Designing a minibinder against a KOW domain protein

The surface our binder covers belongs to a KOW domain protein from Alicyclobacillus. It is made of strands and loops rich in lysine and arginine, with a phenylalanine, a histidine and a few polar residues among them. The binder is a helical protein of 82 residues.

Target sequence: MKKSAMGAPRELPPIGSYVEVIQGRDAGLVAVVLAHEGDRFVRIADGDVRRVEKPKKKNVAHVRRIHRMAEGIAQKLMEGGRVTNAELRHAVRMLLEAQTANGQEREQGGTCDGKGRCD

Starting binder: SFEEFLRGLSYKELLNFGYTILDEVQDRYEDSEDPELKRILEEMELSNYEISLILEGYEDEIIEAMEEFQRLVREFAEKLNQ

Predicted complex (target, then binder):
Amino acid sequence: MKKSAMGAPRELPPIGSYVEVIQGRDAGLVAVVLAHEGDRFVRIADGDVRRVEKPKKKNVAHVRRIHRMAEGIAQKLMEGGRVTNAELRHAVRMLLEAQTANGQEREQGGTCDGKGRCD
Amino acid sequence: SFEEFLRGLSYKELLNFGYTILDEVQDRYEDSEDPELKRILEEMELSNYEISLILEGYEDEIIEAMEEFQRLVREFAEKLNQ
């Protein structure tokens, strides 16, 4: 990021995509992007810790984009529909179950997920 | 003491402590109707964003410098064996 990063806005995760919080109070939380606020912040919720009634405003540098969409939620948000906390909890559970299946296969590559450490 | 606690934190831990404080202030006061509190909170949010961007770039430079130093140490050790 150093060649392009000084003062330049980061690309925001798409609305309806998953993110993981990597800094601050909720570090480790997996959530879904519900909205953008300007070009630097997102509003996220998981339906449990951060509920749909008050999504948490996060600096985009404090989340890690998971390149997967919460497809049902993304569709509802595009249509202007309301997303519920139960739907968010279900979507997050589905992602975490998919990651567990991929984690069972993780040994083939020896790759870290971008945190800089391999075993 | 609290000051001793803070002095024991690494650079990244100290910054994350500050980011956590902002998250707590947002949780408590984001819905304030006081326009001056709203203005100050928005400025804190933007300041933390700018700090985060600078530190990402700065962090990469530190990592590169550490890798170069390690390379030089290895080269020096190899020359000692000649």

The binder's second helix lies against the target's Gln23 to Arg25 loop and Lys56, while its third helix covers target Arg40, Phe41 and Asn59. All structures and binding outcomes here are computed, not measured. Each round is compared with the baseline, the best design so far.

Round 1. Is changing the binder's Leu15 to Ile, Leu46 to Asp and Leu55 to Pro neutral for binding?

Prediction: No, it is beneficial, and all three enter the baseline. Position 46, in the third helix, trades packing against target Phe41 for a salt bridge with target Arg40. Ile15 grazes target Gln23 and His62, and Pro55, in a loop, rests on target Met6, where neither leucine had a steady contact. Binder Glu56 loses its salt bridge to target Arg10. An acid plausibly suits the surroundings of Arg40, but the credit cannot be divided.

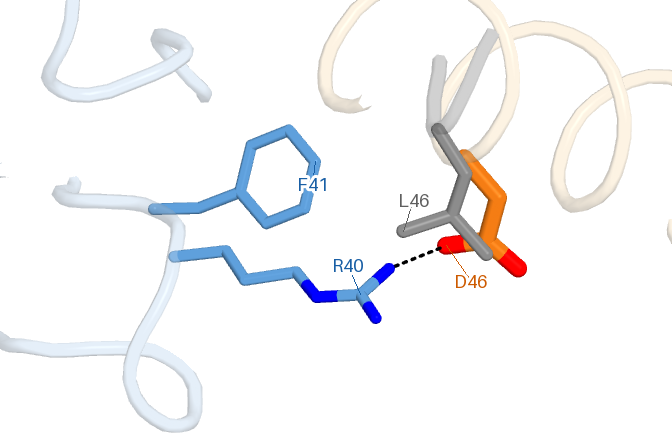
Binder Leu46 to Asp beside target Arg40 and Phe41, with the old side chain gray, the new one orange and target residues blue. Here and below, any dashes link polar atoms that lie close in one sampled model; the discussion ignores those that don't recur across predictions.

Round 2. Could Ile15 to Glu, Tyr49 to Asn and Ser52 to Glu boost the binder's affinity?

Prediction: No, they likely reduce it, so the baseline stays. Glu15 only brushes target His62. Asn49 keeps the tyrosine's contact with target Arg40 and adds Phe41 and Asn59, while position 52 shifts its hydrogen bond from target Asn59 to His62. Losses elsewhere may outweigh these gains: binder Asp46 no longer pairs with target Arg40, nor binder Gln26 with target Lys56.

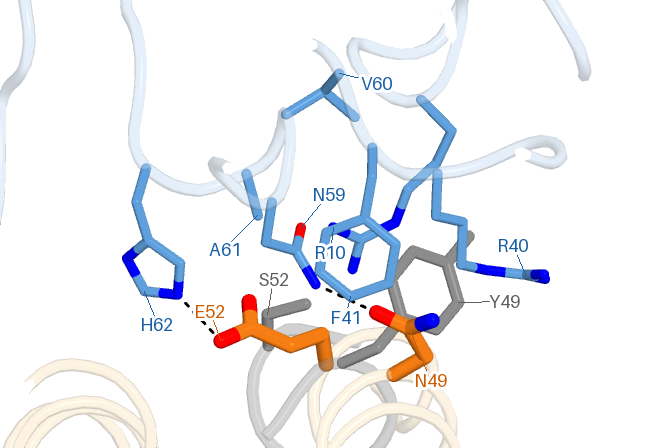
Binder Tyr49 to Asn and Ser52 to Glu, with target Arg40, Phe41, Asn59 and His62.

Round 3. Would Tyr19 to Glu, Asn48 to Ala and Leu53 to Asp make the binder better?

Prediction: Probably not; it looks about unchanged, and the baseline stays. In the second helix, Glu19 keeps the tyrosine's packing, turns a hydrogen bond with target Lys58 into a salt bridge, and hydrogen bonds to target His62. Ala48 gives up a hydrogen bond to target Asn59, and Asp53 swaps a backbone hydrogen bond with target Gly7 for a salt bridge with Arg10. Gains and losses may cancel.

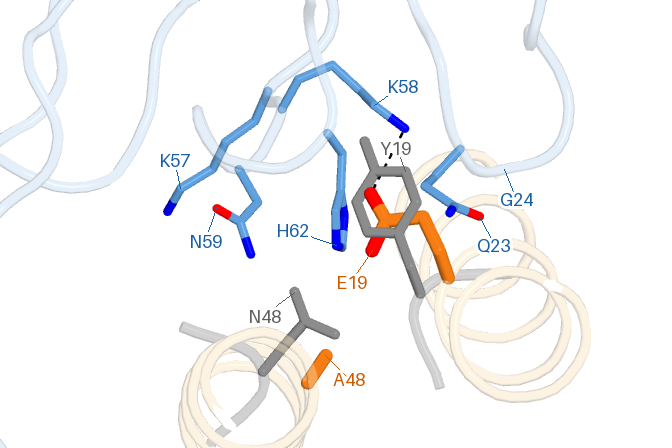
Binder Tyr19 to Glu and Asn48 to Ala, with target Lys58, Asn59 and His62.

Round 4. Do Asn16 to Tyr and Tyr58 to Val reduce the binder's affinity?

Prediction: Yes, affinity seems to decrease, and neither is kept. Asn16 hydrogen bonds to the backbone of target Gly24, whereas tyrosine leans on target Gln23 instead. In the binder's loop, the smaller Val58 loses the tyrosine's packing with target Met6. Either loss could matter.

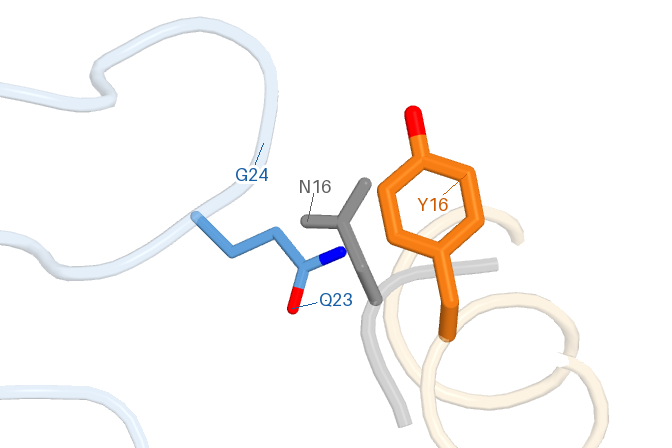
Binder Asn16 to Tyr, with target Gln23 and Gly24.

Round 5. What does changing binder Tyr49 to Glu and Leu53 to Tyr do to the interaction?

Prediction: It loosens the interaction, so the baseline stands. Glu49 replaces packing against target Arg40 with a salt bridge and bonds to target Asn59, but binder Asn48 and Ser52 both lose their hydrogen bonds to that asparagine. Tyr53 loses the backbone bond to target Gly7. A new charge pair apparently need not repay the disruption around it.

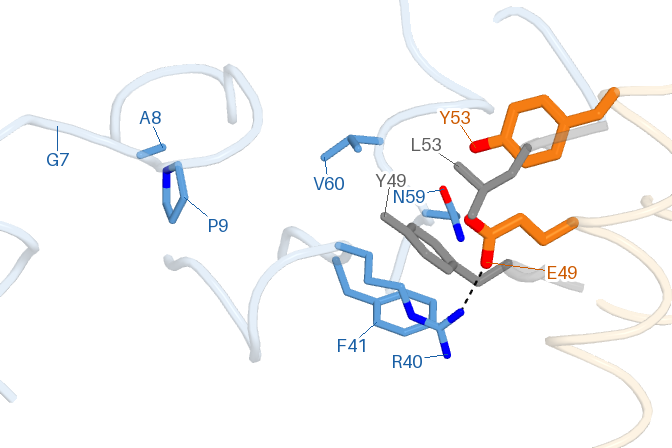
Binder Tyr49 to Glu and Leu53 to Tyr, with target Gly7, Arg40 and Asn59.

Round 6. Is the binder improved by Tyr49 to Asn and Glu50 to Asp?

Prediction: It appears not; binding worsens greatly, and both are dropped. In the baseline, Tyr49 lies against target Arg40, and Glu50 only skims target Lys2, Ser4 and Arg40. The variant cannot be placed reliably on the target, so its contacts are unknown. Losing the ring is one plausible cause.

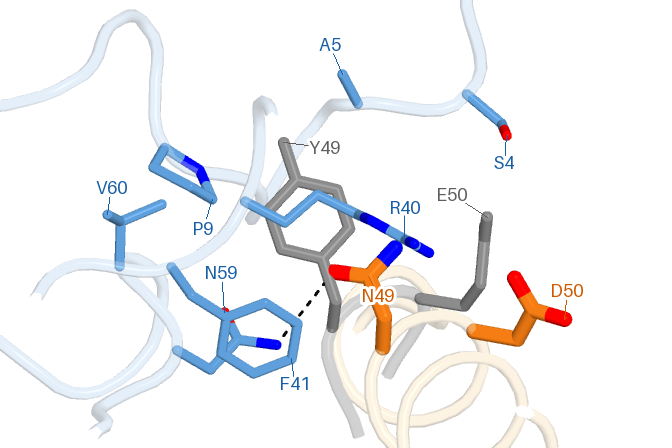
Binder Tyr49 to Asn and Glu50 to Asp, with target Ser4, Arg40 and Phe41.

Round 7. Is changing binder Glu24 to Arg and Gln70 to Arg neutral for binding?

Prediction: No, it is strongly beneficial, and both join the baseline. Glu24, in the second helix, forms a salt bridge with target Arg25; Arg24 lies against that same residue despite their like charges. Position 70, in the fourth helix, has no steady contact before or after. Binder Asn16 gains packing with target Gln23, and binder Tyr49 with target Phe41, while polar links to target Lys58 and Asn59 are lost. These contacts do not readily explain so large a gain.

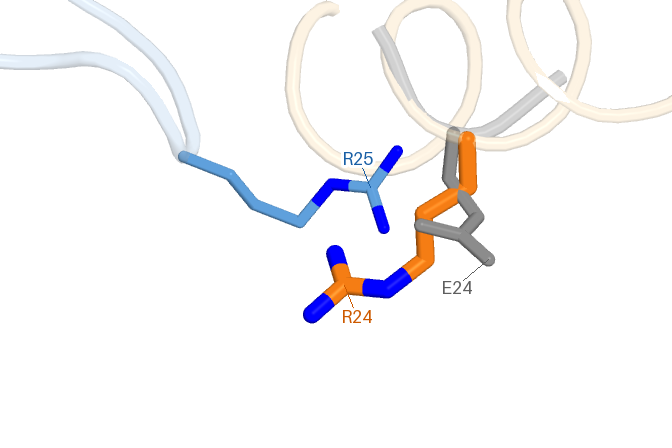
Binder Glu24 to Arg, with target Arg25.

Round 8. Could Tyr49 to Arg and Tyr58 to Arg boost the binder's affinity?

Prediction: No, they likely reduce it sharply, and the baseline stays. Tyr49 now rests on target Arg40 and Phe41, while Tyr58 has no steady partner. No dependable arrangement emerges for the variant. Replacing a ring with a positive charge beside target Arg40 may be the trouble.

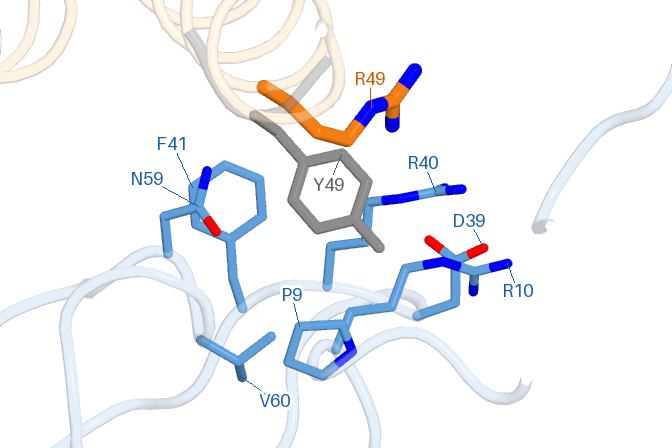
Binder Tyr49 to Arg, with target Arg40, Phe41 and Asn59.

Round 9. Would Asn16 to Leu and Ser52 to His make the binder better?

Prediction: Probably not; it looks far worse and is set aside. In the baseline, Asn16 touches target Gln23 and Ser52 hydrogen bonds to target Asn59. The variant's placement is uncertain, but leucine has no polar side chain to offer, and histidine may be too bulky for the serine's place.

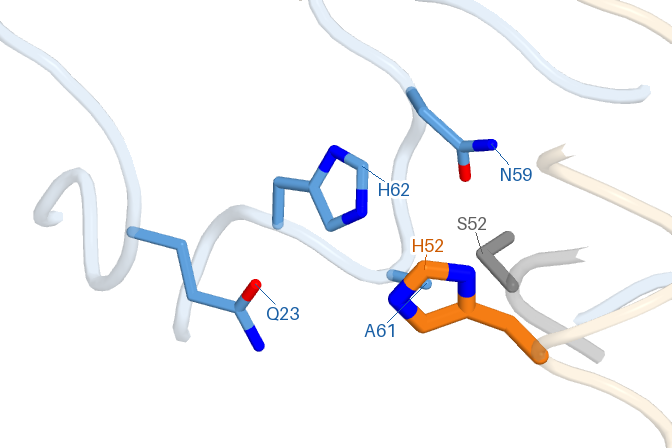
Binder Ser52 to His, with target Asn59, Ala61 and His62.

Round 10. Do Asp23 to Ile, Asp27 to Glu and Glu50 to Ala reduce the binder's affinity?

Prediction: Yes, affinity seems to fall steeply, and none is kept. Both aspartates, in the second helix, form salt bridges with target Arg25 and Lys56, and Asp27 also reaches target Arg50. Binder Glu50 now pairs with target Arg40. Removing two acids and lengthening a third probably upsets this network, though there is no trustworthy complex to inspect.

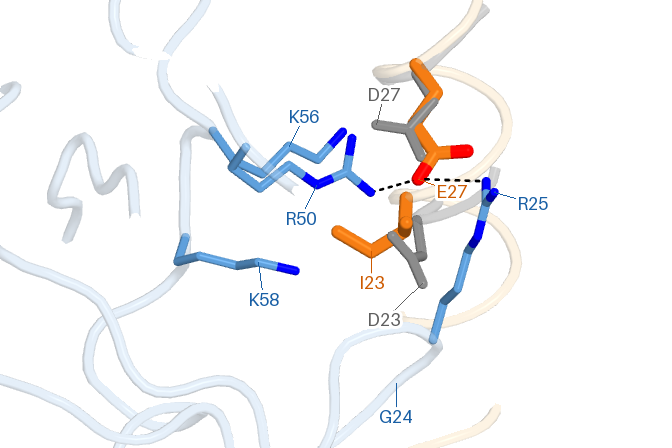
Binder Asp23 to Ile and Asp27 to Glu, with target Arg25, Arg50 and Lys56.

Round 11. What does changing binder Tyr19 to Glu and Tyr49 to Phe do to the interaction?

Prediction: It tightens the interaction, giving a new baseline. Glu19 retains packing with target Gln23, Gly24 and His62, and again gains a salt bridge to Lys58 and a hydrogen bond to His62. Phe49 keeps a ring on target Arg40 and touches Asn59 in place of Phe41. Binder Ile15 also settles against target Gln23 and His62. Glu19 brings no net gain in round 3, so its value may depend on the accompanying substitutions, or Phe49 may supply the benefit.

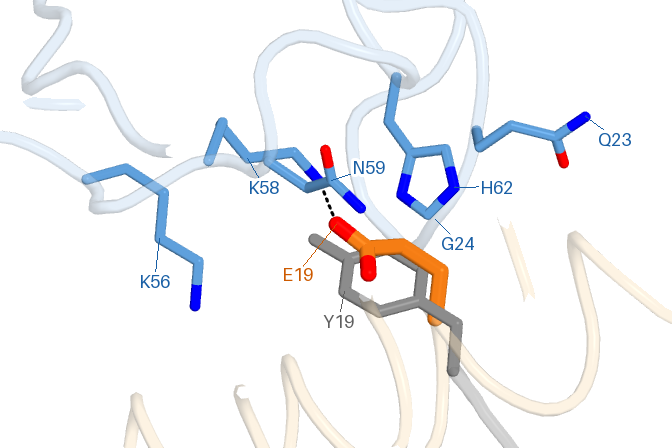
Binder Tyr19 to Glu, with target Gln23, Gly24, Lys58 and His62.

Round 12. Is the binder improved by Glu30 to His, Asp31 to Asn and Phe49 to Arg?

Prediction: It appears not; binding worsens greatly, and the baseline holds. The binder's loop acids, Glu30 and Asp31, pair with target Arg43 and Lys54 respectively. Both charges go, along with the ring on target Arg40, and the variant finds no convincing fit. Any of these losses could contribute.

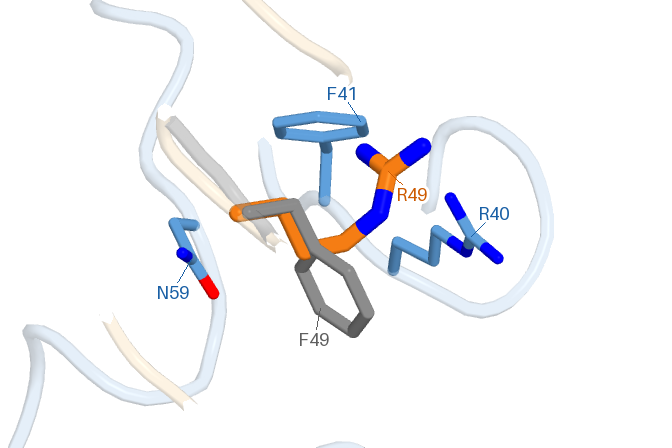
Binder Phe49 to Arg, laid onto the earlier design's pose, with target Arg40, Phe41 and Asn59.

Round 13. Is changing binder Glu19 to Leu and Asp23 to Trp neutral for binding?

Prediction: No, it is highly detrimental, and both are dropped. In this baseline both acids pair with target Lys58, and Asp23 also engages target Lys56 and the backbone of Arg25. The new contacts cannot be assigned, but two hydrophobic side chains would presumably leave those lysines short of partners.

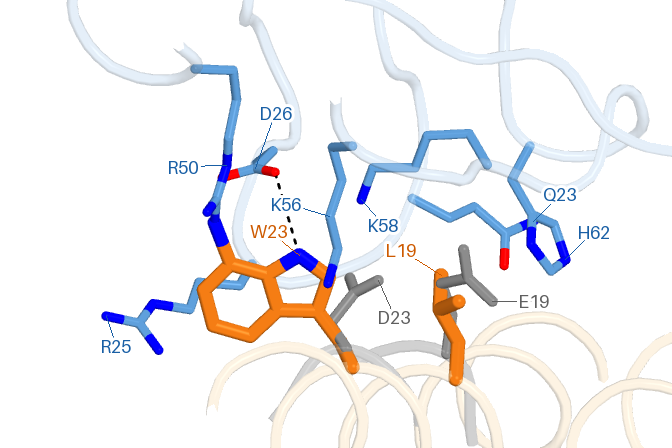
Binder Glu19 to Leu and Asp23 to Trp, with target Arg25, Lys56, Lys58 and His62.

Round 14. Could Glu19 to Asp, Glu30 to Ile and Phe49 to Glu boost the binder's affinity?

Prediction: No, they likely reduce it sharply, and none is kept. With no reliable structure, we can only infer why. The shorter Asp19 may not span target Lys58 and His62 as glutamate does, Ile30 cannot keep the salt bridge to target Arg43, and Glu49 removes the ring from target Arg40.

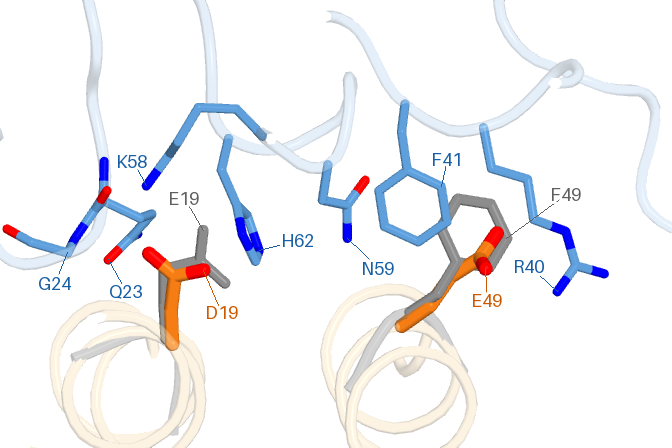
Binder Glu19 to Asp and Phe49 to Glu, laid onto the earlier design's pose, with target Arg40, Lys58 and His62.

Round 15. Would Ile15 to Val and Asp23 to Pro make the binder better?

Prediction: Probably not; it looks far worse, and the baseline stays. Valine shortens a side chain that rests on target Gln23 and His62. Proline removes the acid serving target Lys56 and Lys58 and, lacking a backbone amide hydrogen, may distort the second helix. How this variant would sit is unresolved.

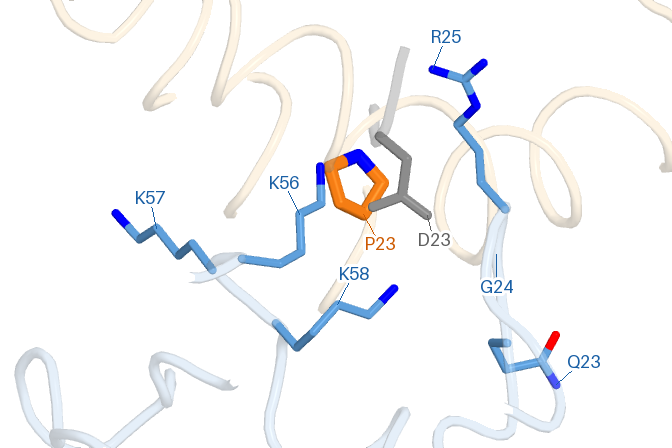
Binder Asp23 to Pro, laid onto the earlier design's pose, with target Arg25, Lys56 and Lys58.

Round 16. Do Asp23 to Trp and Phe49 to His reduce the binder's affinity?

Prediction: Yes, affinity seems to drop greatly, so neither is kept. Tryptophan cannot reproduce the aspartate's salt bridges with target Lys56 and Lys58, and histidine offers target Arg40 and Asn59 a smaller, more polar ring. The variant has no secure placement, but the recurring loss of Asp23 is a reasonable suspect.

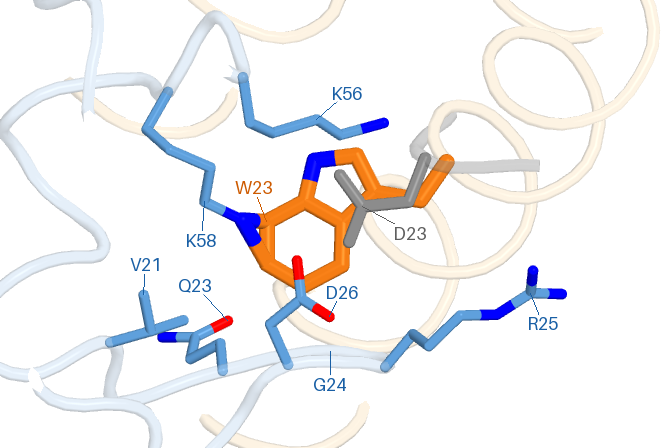
Binder Asp23 to Trp, with target Arg25, Lys56 and Lys58.

Round 17. What does changing binder Asn16 to Lys, Asp31 to Glu and Ser52 to Glu do to the interaction?

Prediction: It loosens the interaction greatly, and the baseline stands. Asn16 hydrogen bonds with target Gln23 and Gly24, Asp31 pairs with target Lys54, and Ser52 bonds to target Asn59. Each replacement is longer and may overshoot its partner, although the modelled complex is too uncertain to show this.

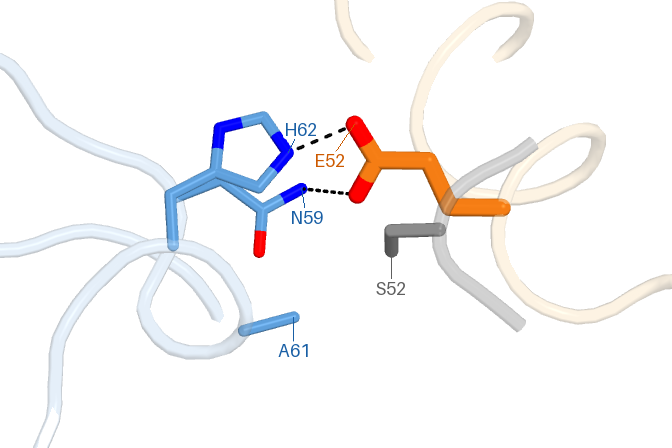
Binder Ser52 to Glu, with target Asn59, Ala61 and His62.

Round 18. Is the binder improved by Glu19 to Leu and Asn48 to Ile?

Prediction: It appears not; binding worsens greatly, and both are dropped. Leu19 still lies against target Gln23, Gly24 and His62, but loses the salt bridge to Lys58 and the hydrogen bond to His62. Position 48 makes only glancing contact before and after, and binder Glu45 loses its packing with target Phe41. This suggests that packing alone is insufficient at position 19, though Ile48 may share the blame.

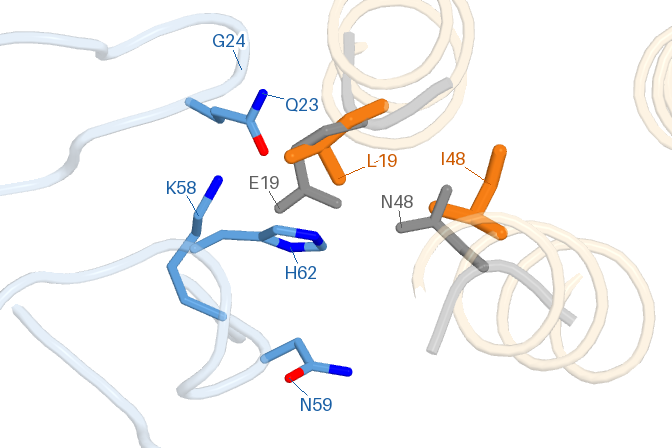
Binder Glu19 to Leu and Asn48 to Ile, with target Lys58, Asn59 and His62.

Round 19. Is changing binder Thr20 to Glu, Arg24 to Asp and Asn48 to Tyr neutral for binding?

Prediction: No, it is highly detrimental, and none is kept. In the baseline, Arg24 lies against target Arg25, Thr20 grazes target Gly24 and Arg25, and Asn48 skims target Asn59 and His62. The variant cannot be positioned with confidence. Its added acids may crowd an already acidic helix, or the lost arginine packing or bulky Tyr48 may be responsible.

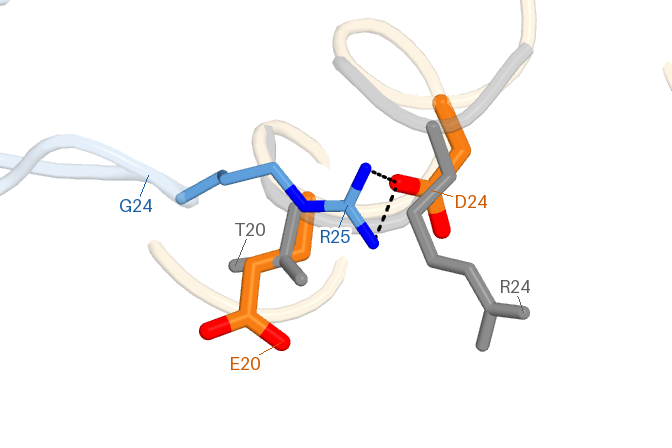
Binder Thr20 to Glu and Arg24 to Asp, with target Gly24 and Arg25.

The best design overall is the baseline from round 11, predicted to bind far better than the start and with a confidently modelled interface. It carries Leu15 to Ile, Tyr19 to Glu, Glu24 to Arg, Leu46 to Asp, Tyr49 to Phe, Leu55 to Pro and Gln70 to Arg.

Final binder: SFEEFLRGLSYKELINFGETILDRVQDRYEDSEDPELKRILEEMEDSNFEISLIPEGYEDEIIEAMEEFRRLVREFAEKLNQ

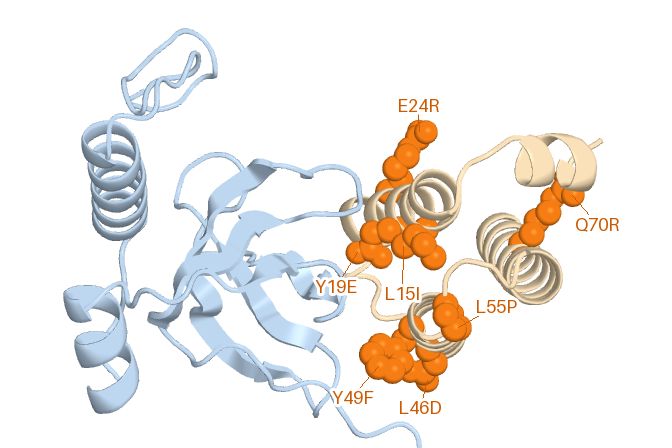
The whole final complex, with the target pale blue, the binder pale orange and side chains that differ from the start as orange spheres.

So what does this target want from a binder? Every round combines substitutions, so single-position preferences are inferences. The predictions favor well-placed binder acids facing the target's basic residues: Glu19 at Lys58, Asp23 at Lys56 and Lys58, and Asp27 at Arg25, Arg50 and Lys56. Binder Glu30, Asp31, Glu45 and Asp46 extend the pattern to target Arg43, Lys54, Lys57 and Arg40 respectively. Around these acids, the predictions favor phenylalanine or tyrosine at binder position 49, compact hydrogen-bonding side chains at 16 and 52, isoleucine packing at 15, and arginine at 24.

They disfavor designs that replace binder Asp23, put leucine or aspartate at 19, enlarge 16 or 52, or exchange the ring at 49 for a charged or more polar side chain. Nor do they favor adding acid everywhere: even beside a target arginine, the best predicted design uses positions 24 and 49 for packing.